# Mutating a minibinder against a Pseudomonadota thioesterase

The target is a thioesterase from Pseudomonadota.

Target sequence: MSLYPFKKYSATVPTQWVDFNGHMNTKYYGLVIYDAHIDFTEHLDLGERYRYANNCSKALVESHCIFERELCEGDEIEVVSWLLYVDEKRIHTFHEIYCTNKGYRAAAGEHLDLHIDLATRRVSPFPSEVLERLKVIEQQFCQLPKPVKVGSTIKIPSIT

Starting binder: MKSYLIRIVYRADGQKHMRMRHVLAENEEELEELMDEYLEEFLEEFGDLVDDDGYIEHFAVEV

In silico complex, binder last:
Amino acid sequence: MSLYPFKKYSATVPTQWVDFNGHMNTKYYGLVIYDAHIDFTEHLDLGERYRYANNCSKALVESHCIFERELCEGDEIEVVSWLLYVDEKRIHTFHEIYCTNKGYRAAAGEHLDLHIDLATRRVSPFPSEVLERLKVIEQQFCQLPKPVKVGSTIKIPSIT
Amino acid sequence: MKSYLIRIVYRADGQKHMRMRHVLAENEEELEELMDEYLEEFLEEFGDLVDDDGYIEHFAVEV
């Protein structure tokens, strides 16, 4: 079967993440999503090794997440990650937080990154061989059922 | 130079939403400028969508 959608991040919600009412604070949903975004960046070979080798990086320039259901101390969570679209300078991804012990999606969001030349600090195109590799990965995701999106405001030309 | 997530949490259509952006800032003054710019962009583009209760949280976290 496919290696996708991508799954690596998992955690048990610790006491430190919950507020007075015993519910996970929204700032930790954001940190969980960002940590999973980093995991997926590493999977795409666009992380620290890529930065060092090419003096380039990707930068998160826009993200929109919706908090659908509460999480409580002791809940088991997993993040599911998707590559929705890639072109010469943009990467569009989607991450979902699932509460695996209770069987629901707790949050989901879209993320737009731009490829950046670190010497100039400006948007730059991916090297052609990198873009070709990413396009192969994008095509593998296109074969999967699309994730359920709620309240999306980020335009994604390669999905419907 | 340090890496930050700038975040805006708000309520629209009865749901909590979060928007965020990764930035690099050399000091607190530069970070505050970047935060102000982001909030300004947010209000211009999405301010009409914020629920009548006016719930907006705006903060940064070092990452």
């Amino acid at each position: 079967m496919s290696l996708y959608p991508f799954k690596k991040y998992s955690a048990t919600v610790p006491t430190q993440w919950v507020d007075f009412n015993g519910h996970m604070n929204t700032k930790y949903y954001g940190l969980v999503i960002y940590d999973a975004h980093i995991d997926f960046t590493e999977h795409l070979d666009l992380g620290e090794r890529y930065r060092y080798a090419n003096n380039c990086s990707k930068a998160l320039v826009e993200s929109h997440c919706i908090f659908e259901r509460e999480l409580c101390e002791g809940d088991e969570i997993e993040v599911v990650s998707w590559l929705l679209y890639v072109d010469e300078k943009r990467i569009h991804t989607f991450h979902e937080i699932y509460c695996t012990n209770k069987g629901y999606r707790a949050a989901a969001g879209e993320h737009l990154d731009l490829h950046i030349d670190l010497a100039t600090r400006r948007v730059s195109p991916f090297p052609s061989e990198v873009l070709e590799r990413l396009k192969v990965i994008e095509q593998q995701f296109c074969q999967l059922p699309k994730p359920v999106k709620v309240g999306s405001t980020i335009k994604i030309p390669s999905i419907t | 130079m340090k890496s930050y997530l700038i975040r805006i949490v708000y309520r629209a259509d009865g749901q909590k939403h979060m928007r965020m952006r990764h930035v690099l800032a050399e000091n607190e003054e530069e970070l505050e400028e970047l935060m102000d710019e982001y909030l300004e962009e947010f209000l211009e583009e999405f301010g009409d969508l914020v629920d009548d209760d006016g719930y907006i949280e705006h903060f940064a976290v070092e990452v």

Nothing here has been measured: all structures and all effects on binding are a model's predictions.

## Y10N, H17I and R19L

Q: The starting binder is the first parent. What happens with Y10N in its strand 1, plus H17I and R19L in strand 2?

A: A large loss is predicted. In the parent, H17 hydrogen-bonds to target H64, R19 forms a salt bridge with target E62, and Y10 only grazes H64. Isoleucine and leucine cannot supply those polar bonds, a plausible cause, though the mutant cannot be placed reliably on the target.

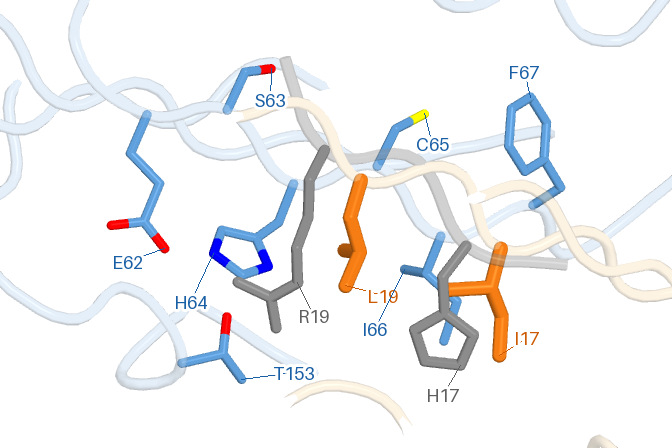
R19L and H17I, with old side chains in gray, new ones in orange, and target residues including E62, H64 and I66 in blue. Dashes in these pictures mark polar contacts in a single prediction; the text counts only contacts that most of the models share.

## I6V and G54S

Q: How does the binder fare with I6V in strand 1 and G54S in a loop?

A: It takes a predicted loss. Neither position steadily touches the target, before or after, yet binder L5 loses contact with target Y34, and binder R7 and M18 with target G30. The effect may travel through the binder's fold.

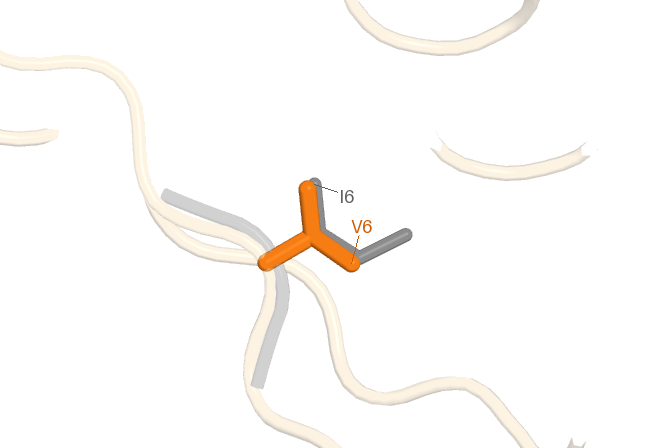
I6V, with the parent laid onto the mutant's pose and no target residue near enough to draw.

## R19T and L24E

Q: What follows from R19T and L24E, both in the binder's strand 2?

A: The result is a predicted loss. T19 still rests on target H64 but gives up arginine's bonds to E62 and T153. New salt bridges join binder E24 to target R121 and binder R21 to target E62. They apparently fail to compensate, as binder M20 and H22 also lose their hold on target L60.

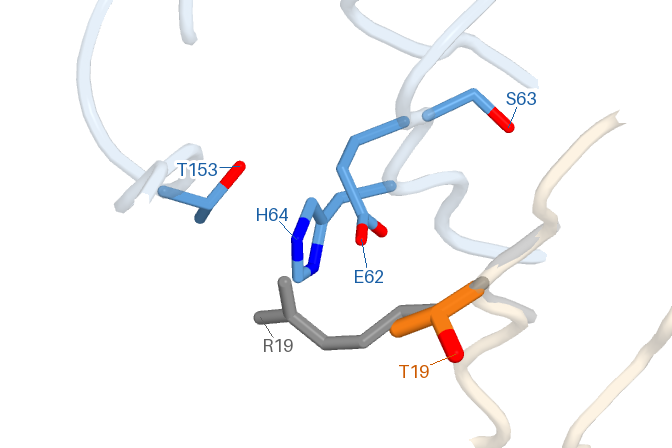
R19T beside target E62, S63, H64 and T153.

## R7L and M18R

Q: Suppose the binder takes R7L in strand 1 and M18R in strand 2. What then?

A: This brings a large predicted loss, with no dependable bound arrangement. The parent's M18 lies against target G30, C65 and F67, a mostly nonpolar patch that probably suits a charge poorly. Leucine also cannot make binder R7's hydrogen bond to the backbone of target K27.

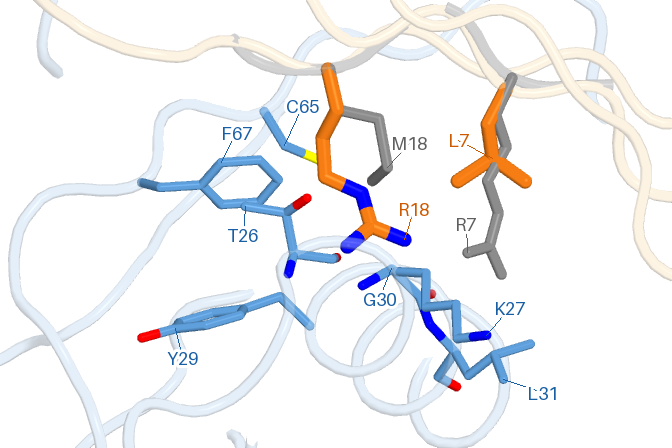
M18R and R7L laid onto the parent's pose, near target K27, G30, L31, C65 and F67.

## M20Y and H22K

Q: What do M20Y and H22K do, further along the binder's strand 2?

A: They give a predicted loss. Y20 reaches target C65 and hydrogen-bonds to H111, but drops methionine's contact with Y34. Binder K22 hydrogen-bonds to target Y34, while the backbone bond from position 22 to target L60 disappears. Shorter strand pairing may outweigh the added contacts.

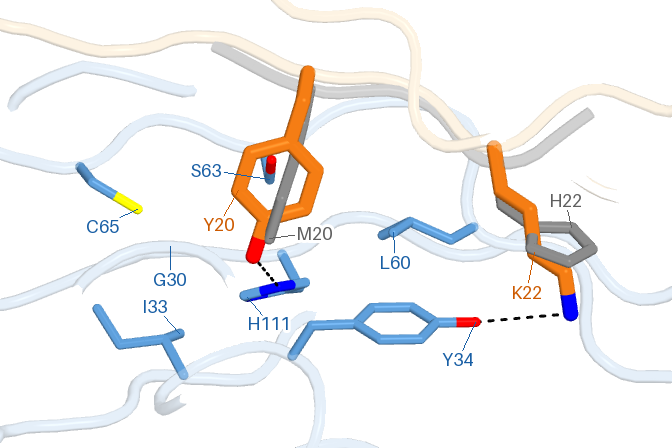
M20Y and H22K among target Y34, L60, S63, C65 and H111.

## R7M and E44K

Q: How do R7M in the binder's strand 1 and E44K in its helix turn out?

A: A gain is predicted, and this mutant becomes the parent. M7 trades arginine's hydrogen bond to target K27 for packing against that residue, and keeps L31. Binder M20 newly meets target G30, and binder V61 meets target L31. A flexible nonpolar chain may suit this helix face, though E44K, which makes no steady target contact, could contribute indirectly.

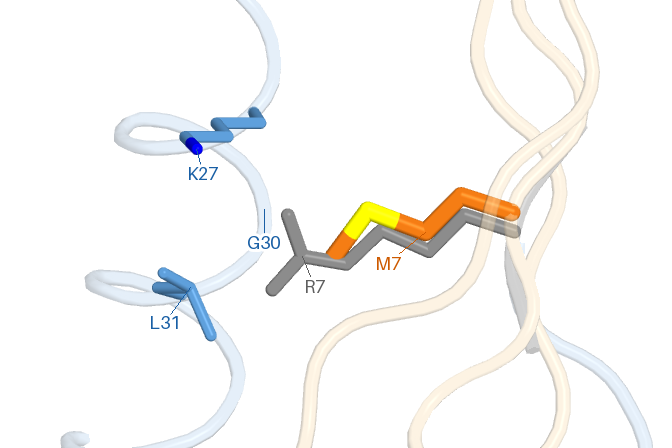
R7M next to target K27, G30 and L31.

## Q15M, E45L and F59I

Q: What comes of Q15M in the binder's strand 2, E45L in its helix and F59I in strand 3?

A: Together they yield a predicted gain and are carried forward. Where Q15 only skims target I66, M15 settles against it, a sensible nonpolar match. Binder I59 retains the contact with target K27, position 45 still has no steady partner, and binder M20 picks up target I33. No single mutation can be credited.

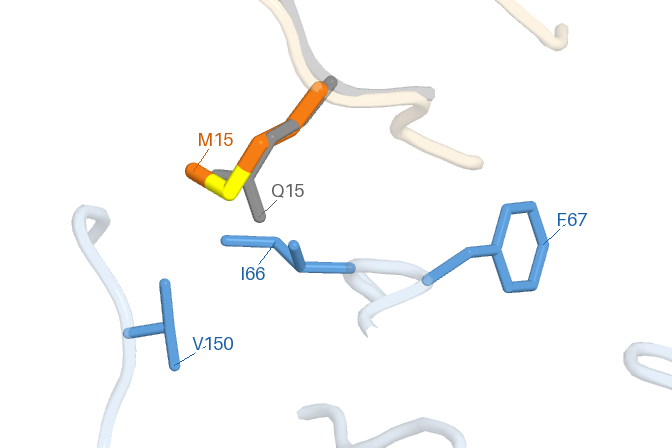
Q15M near target I66, F67 and V150.

## L5R and F46D

Q: How does the binder respond to L5R in strand 1 and F46D in the helix?

A: The predicted loss is large. R5 keeps leucine's contact with target Y34 and adds L60, but binder H22 loses its backbone bond to L60. Position 46 has no steady target contact either way, so swapping its aromatic ring for a charge may instead unsettle the fold.

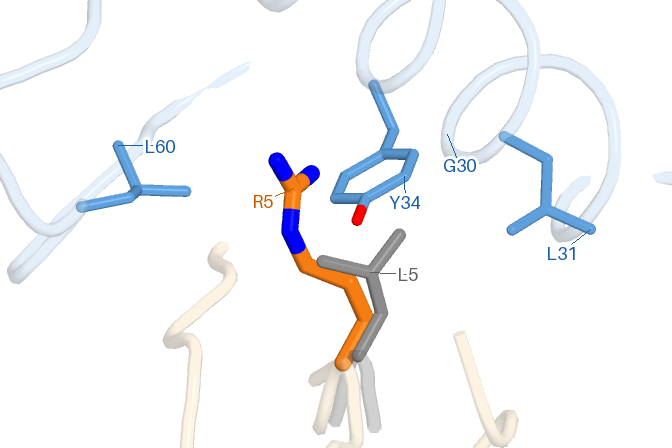
L5R beside target G30, L31, Y34 and L60.

## L5Y and R21V

Q: What about L5Y in the binder's strand 1 with R21V in strand 2?

A: This pair produces a large predicted loss. Y5 touches target L60 as well as Y34, while V21 hardly reaches target V61, against which arginine rests. The backbone bond between binder H22 and target L60 again breaks. Extra bulk at 5, lost reach at 21, or both could be responsible.

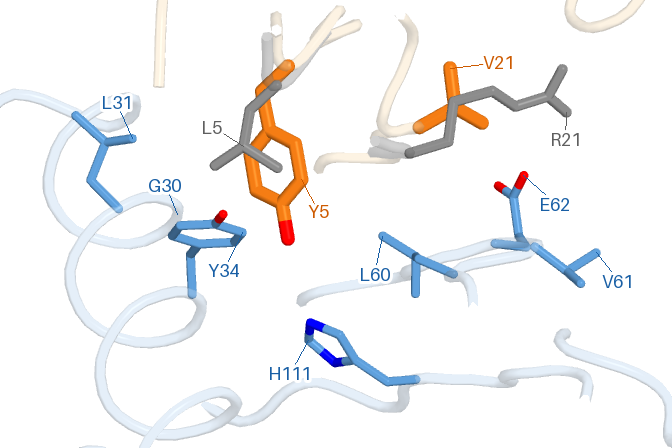
L5Y and R21V with target Y34, L60, V61 and E62.

## H17L, M18N and F46E

Q: Where do H17L and M18N in strand 2, with F46E in the helix, leave the binder?

A: They leave it with a large predicted loss and no trustworthy placement. Leucine cannot replace H17's hydrogen bond to target H64, and short, polar asparagine seems a poor substitute for M18 against target G30 and F67. F46E may also disturb the fold.

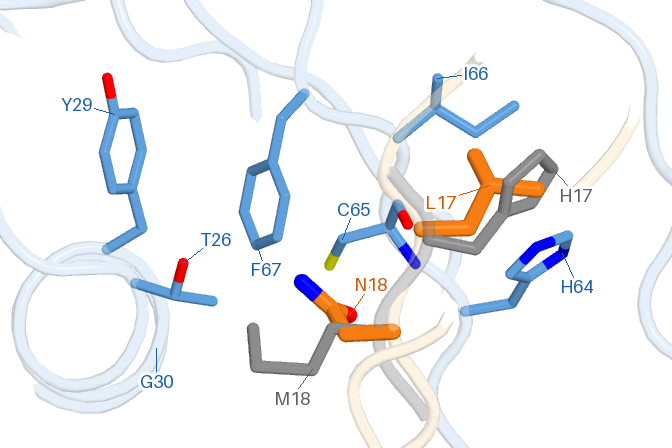
M18N and H17L laid onto the parent's pose, near target G30, H64, I66 and F67.

## L5E and R19H

Q: What is the effect of L5E in the binder's strand 1 and R19H in strand 2?

A: The model predicts a large loss. E5 still touches target Y34, but puts a charge where leucine offers hydrocarbon. H19 stays against target H64 without arginine's hydrogen bond. Binder H22 also loses its backbone bond to target L60, as in the other position 5 mutants.

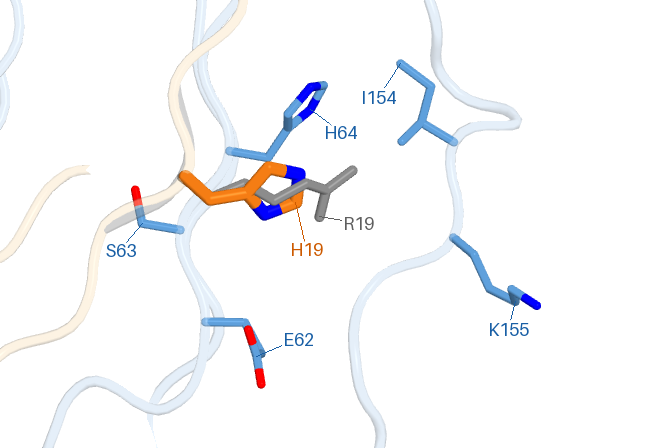
R19H near target E62, S63 and H64.

## K16W, H17F and H22V

Q: How does a mutant with K16W, H17F and H22V, all in strand 2, compare with the parent?

A: It shows a predicted loss. W16 and V22 preserve the backbone bonds to target F67 and L60, respectively. F17 keeps target I66 but loses both the packing and the hydrogen bond with H64, making it the likeliest cause.

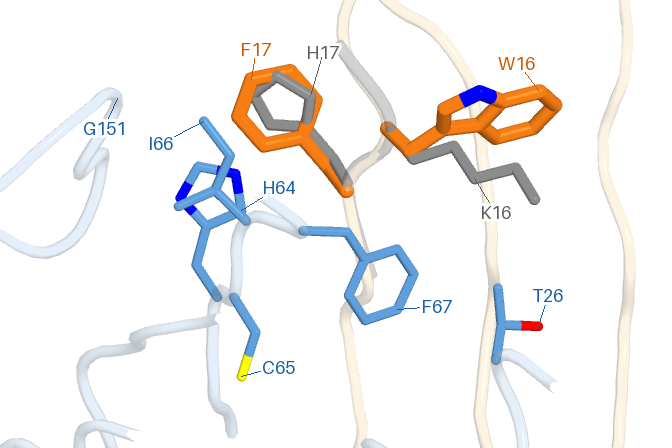
H17F and K16W beside target H64, I66 and F67.

## M15K and I59M

Q: What happens with M15K in the binder's strand 2 and I59M in strand 3?

A: Predicted binding is about unchanged, and the parent stays. K15 still lies against target I66, and M59 against target K27. Lysine's long hydrocarbon stem can probably stand in for methionine here.

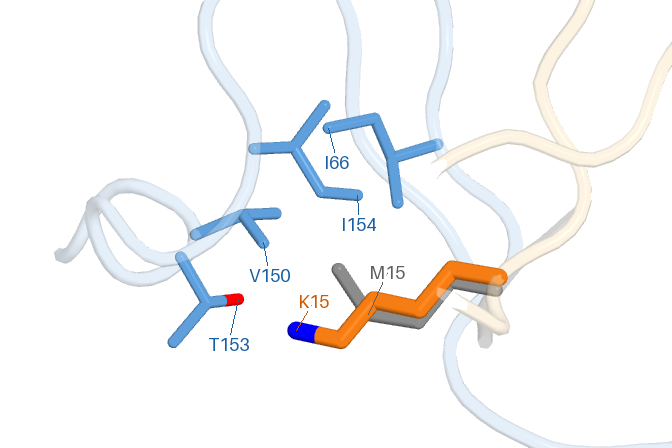
M15K near target I66, V150, T153 and I154.

## H17N and V61A

Q: What do H17N in the binder's strand 2 and V61A in strand 3 bring?

A: They bring a predicted gain, making this the new parent. Like histidine, N17 hydrogen-bonds to target H64 and touches I66. The smaller A61 keeps target L31 but leaves K27, and binder L5 now reaches L31 too. Less bulk may let the sheet sit closer, although the contacts do not settle the cause.

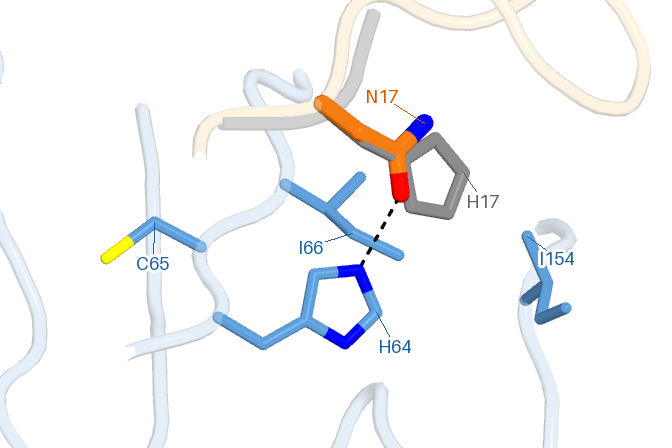
H17N with target H64, C65, I66 and I154.

## V9L and R21Y

Q: How do V9L in the binder's strand 1 and R21Y in strand 2 fare?

A: A large predicted loss follows. L9 touches target T26 just as valine does. Y21, however, lies on target E62, abandoning arginine's packing on target V61 and its hydrogen bond to that backbone. Binder H22 also loses its backbone bond to target L60, suggesting that R21 helps secure this end of the strand.

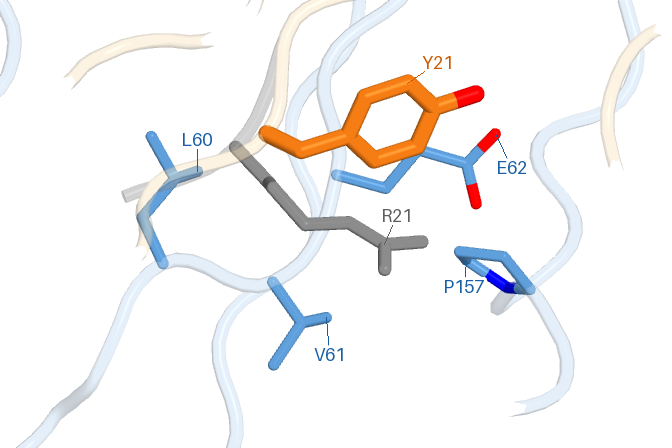
R21Y beside target L60, V61, E62 and P157.

## R21M and V63F

Q: What if R21M in strand 2 is paired with V63F at the binder's C-terminus?

A: The outcome is a large predicted loss. F63 maintains valine's contact with target Y34, but M21 only brushes target L60 and V61 and cannot donate arginine's hydrogen bond. Binder R19 also loses its hydrogen bond to target H64. A long side chain alone seems insufficient at 21.

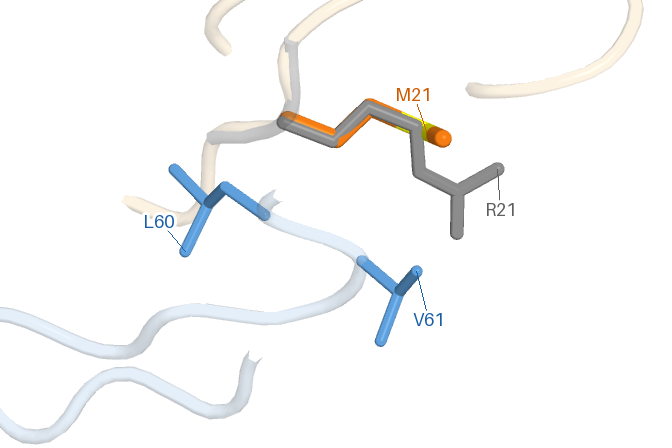
R21M next to target L60 and V61.

## M15K and N17H

Q: What results from M15K and N17H in the binder's strand 2?

A: The prediction is essentially level, so the parent is retained. K15 holds target I66 but lets go of E68, while H17 reproduces asparagine's contacts with target H64 and I66. This hints that V61A matters in the earlier gain, though it is never tested alone.

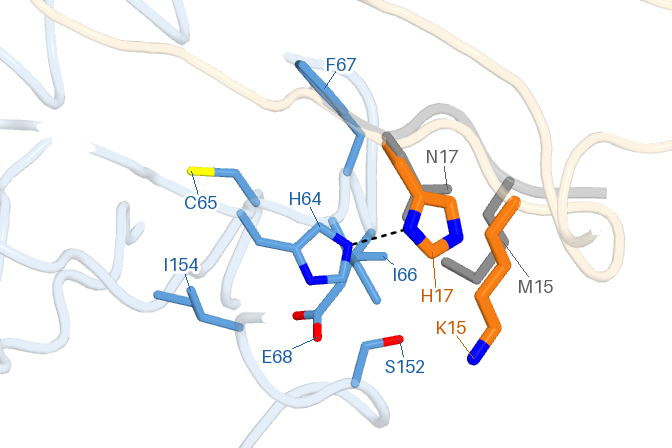
N17H and M15K near target H64, I66 and E68.

## Y10A and I59V

Q: How does the binder do with Y10A in strand 1 and I59V in strand 3?

A: A loss is predicted. Alanine removes the hydrogen bond that Y10 makes to target H64 in this parent, and binder R19 loses its own bond to H64. V59 still touches target K27, so the thinner polar network is the more likely explanation.

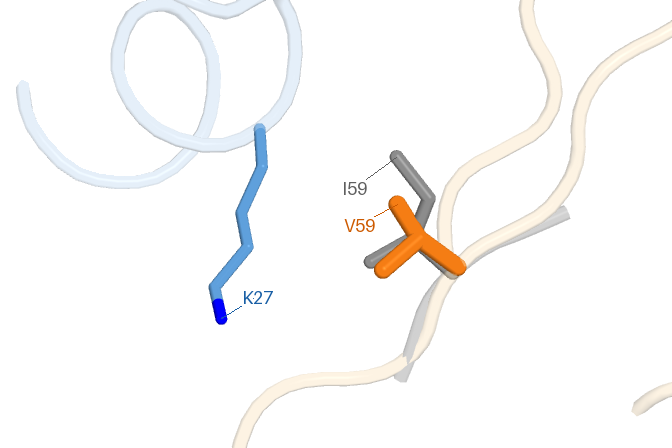
I59V beside target K27.

## The final design and what the target wants

The best design is the H17N and V61A mutant, which also inherits R7M, Q15M, E44K, E45L and F59I. It shows a large predicted gain over the start, and its interface is modelled with confidence.

Final binder: MKSYLIMIVYRADGMKNMRMRHVLAENEEELEELMDEYLEEFLKLFGDLVDDDGYIEHIAAEV

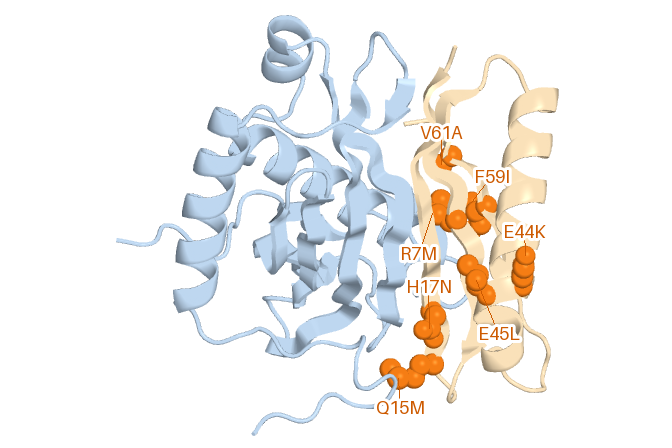
The final complex, with the target in pale blue, the binder in pale orange and side chains that differ from the start as orange spheres.

The predictions favor a binder whose strand 2 pairs fully with the target's strand, through backbone bonds from binder K16, M18, M20 and H22 to target F67, C65, S63 and L60, respectively. Every mutant that drops the L60 bond shows a predicted loss.

Around this pairing, they favor polar binder side chains: asparagine or histidine at 17 and tyrosine at 10 for target H64, arginine at 19 for target E62 and H64, and arginine at 21 for the backbone of target V61. Toward the target's helix, from T26 to Y34, they favor nonpolar binder residues of modest bulk: L5, M18, M20, A61 and isoleucine or methionine at 59. Binder position 15 accepts methionine or lysine against target I66.

The changes to avoid are replacing binder L5, R19 or R21, putting a purely nonpolar residue at 17 or a polar one at 18, and making 46 acidic. Because the mutations come in groups, each of these preferences remains an inference.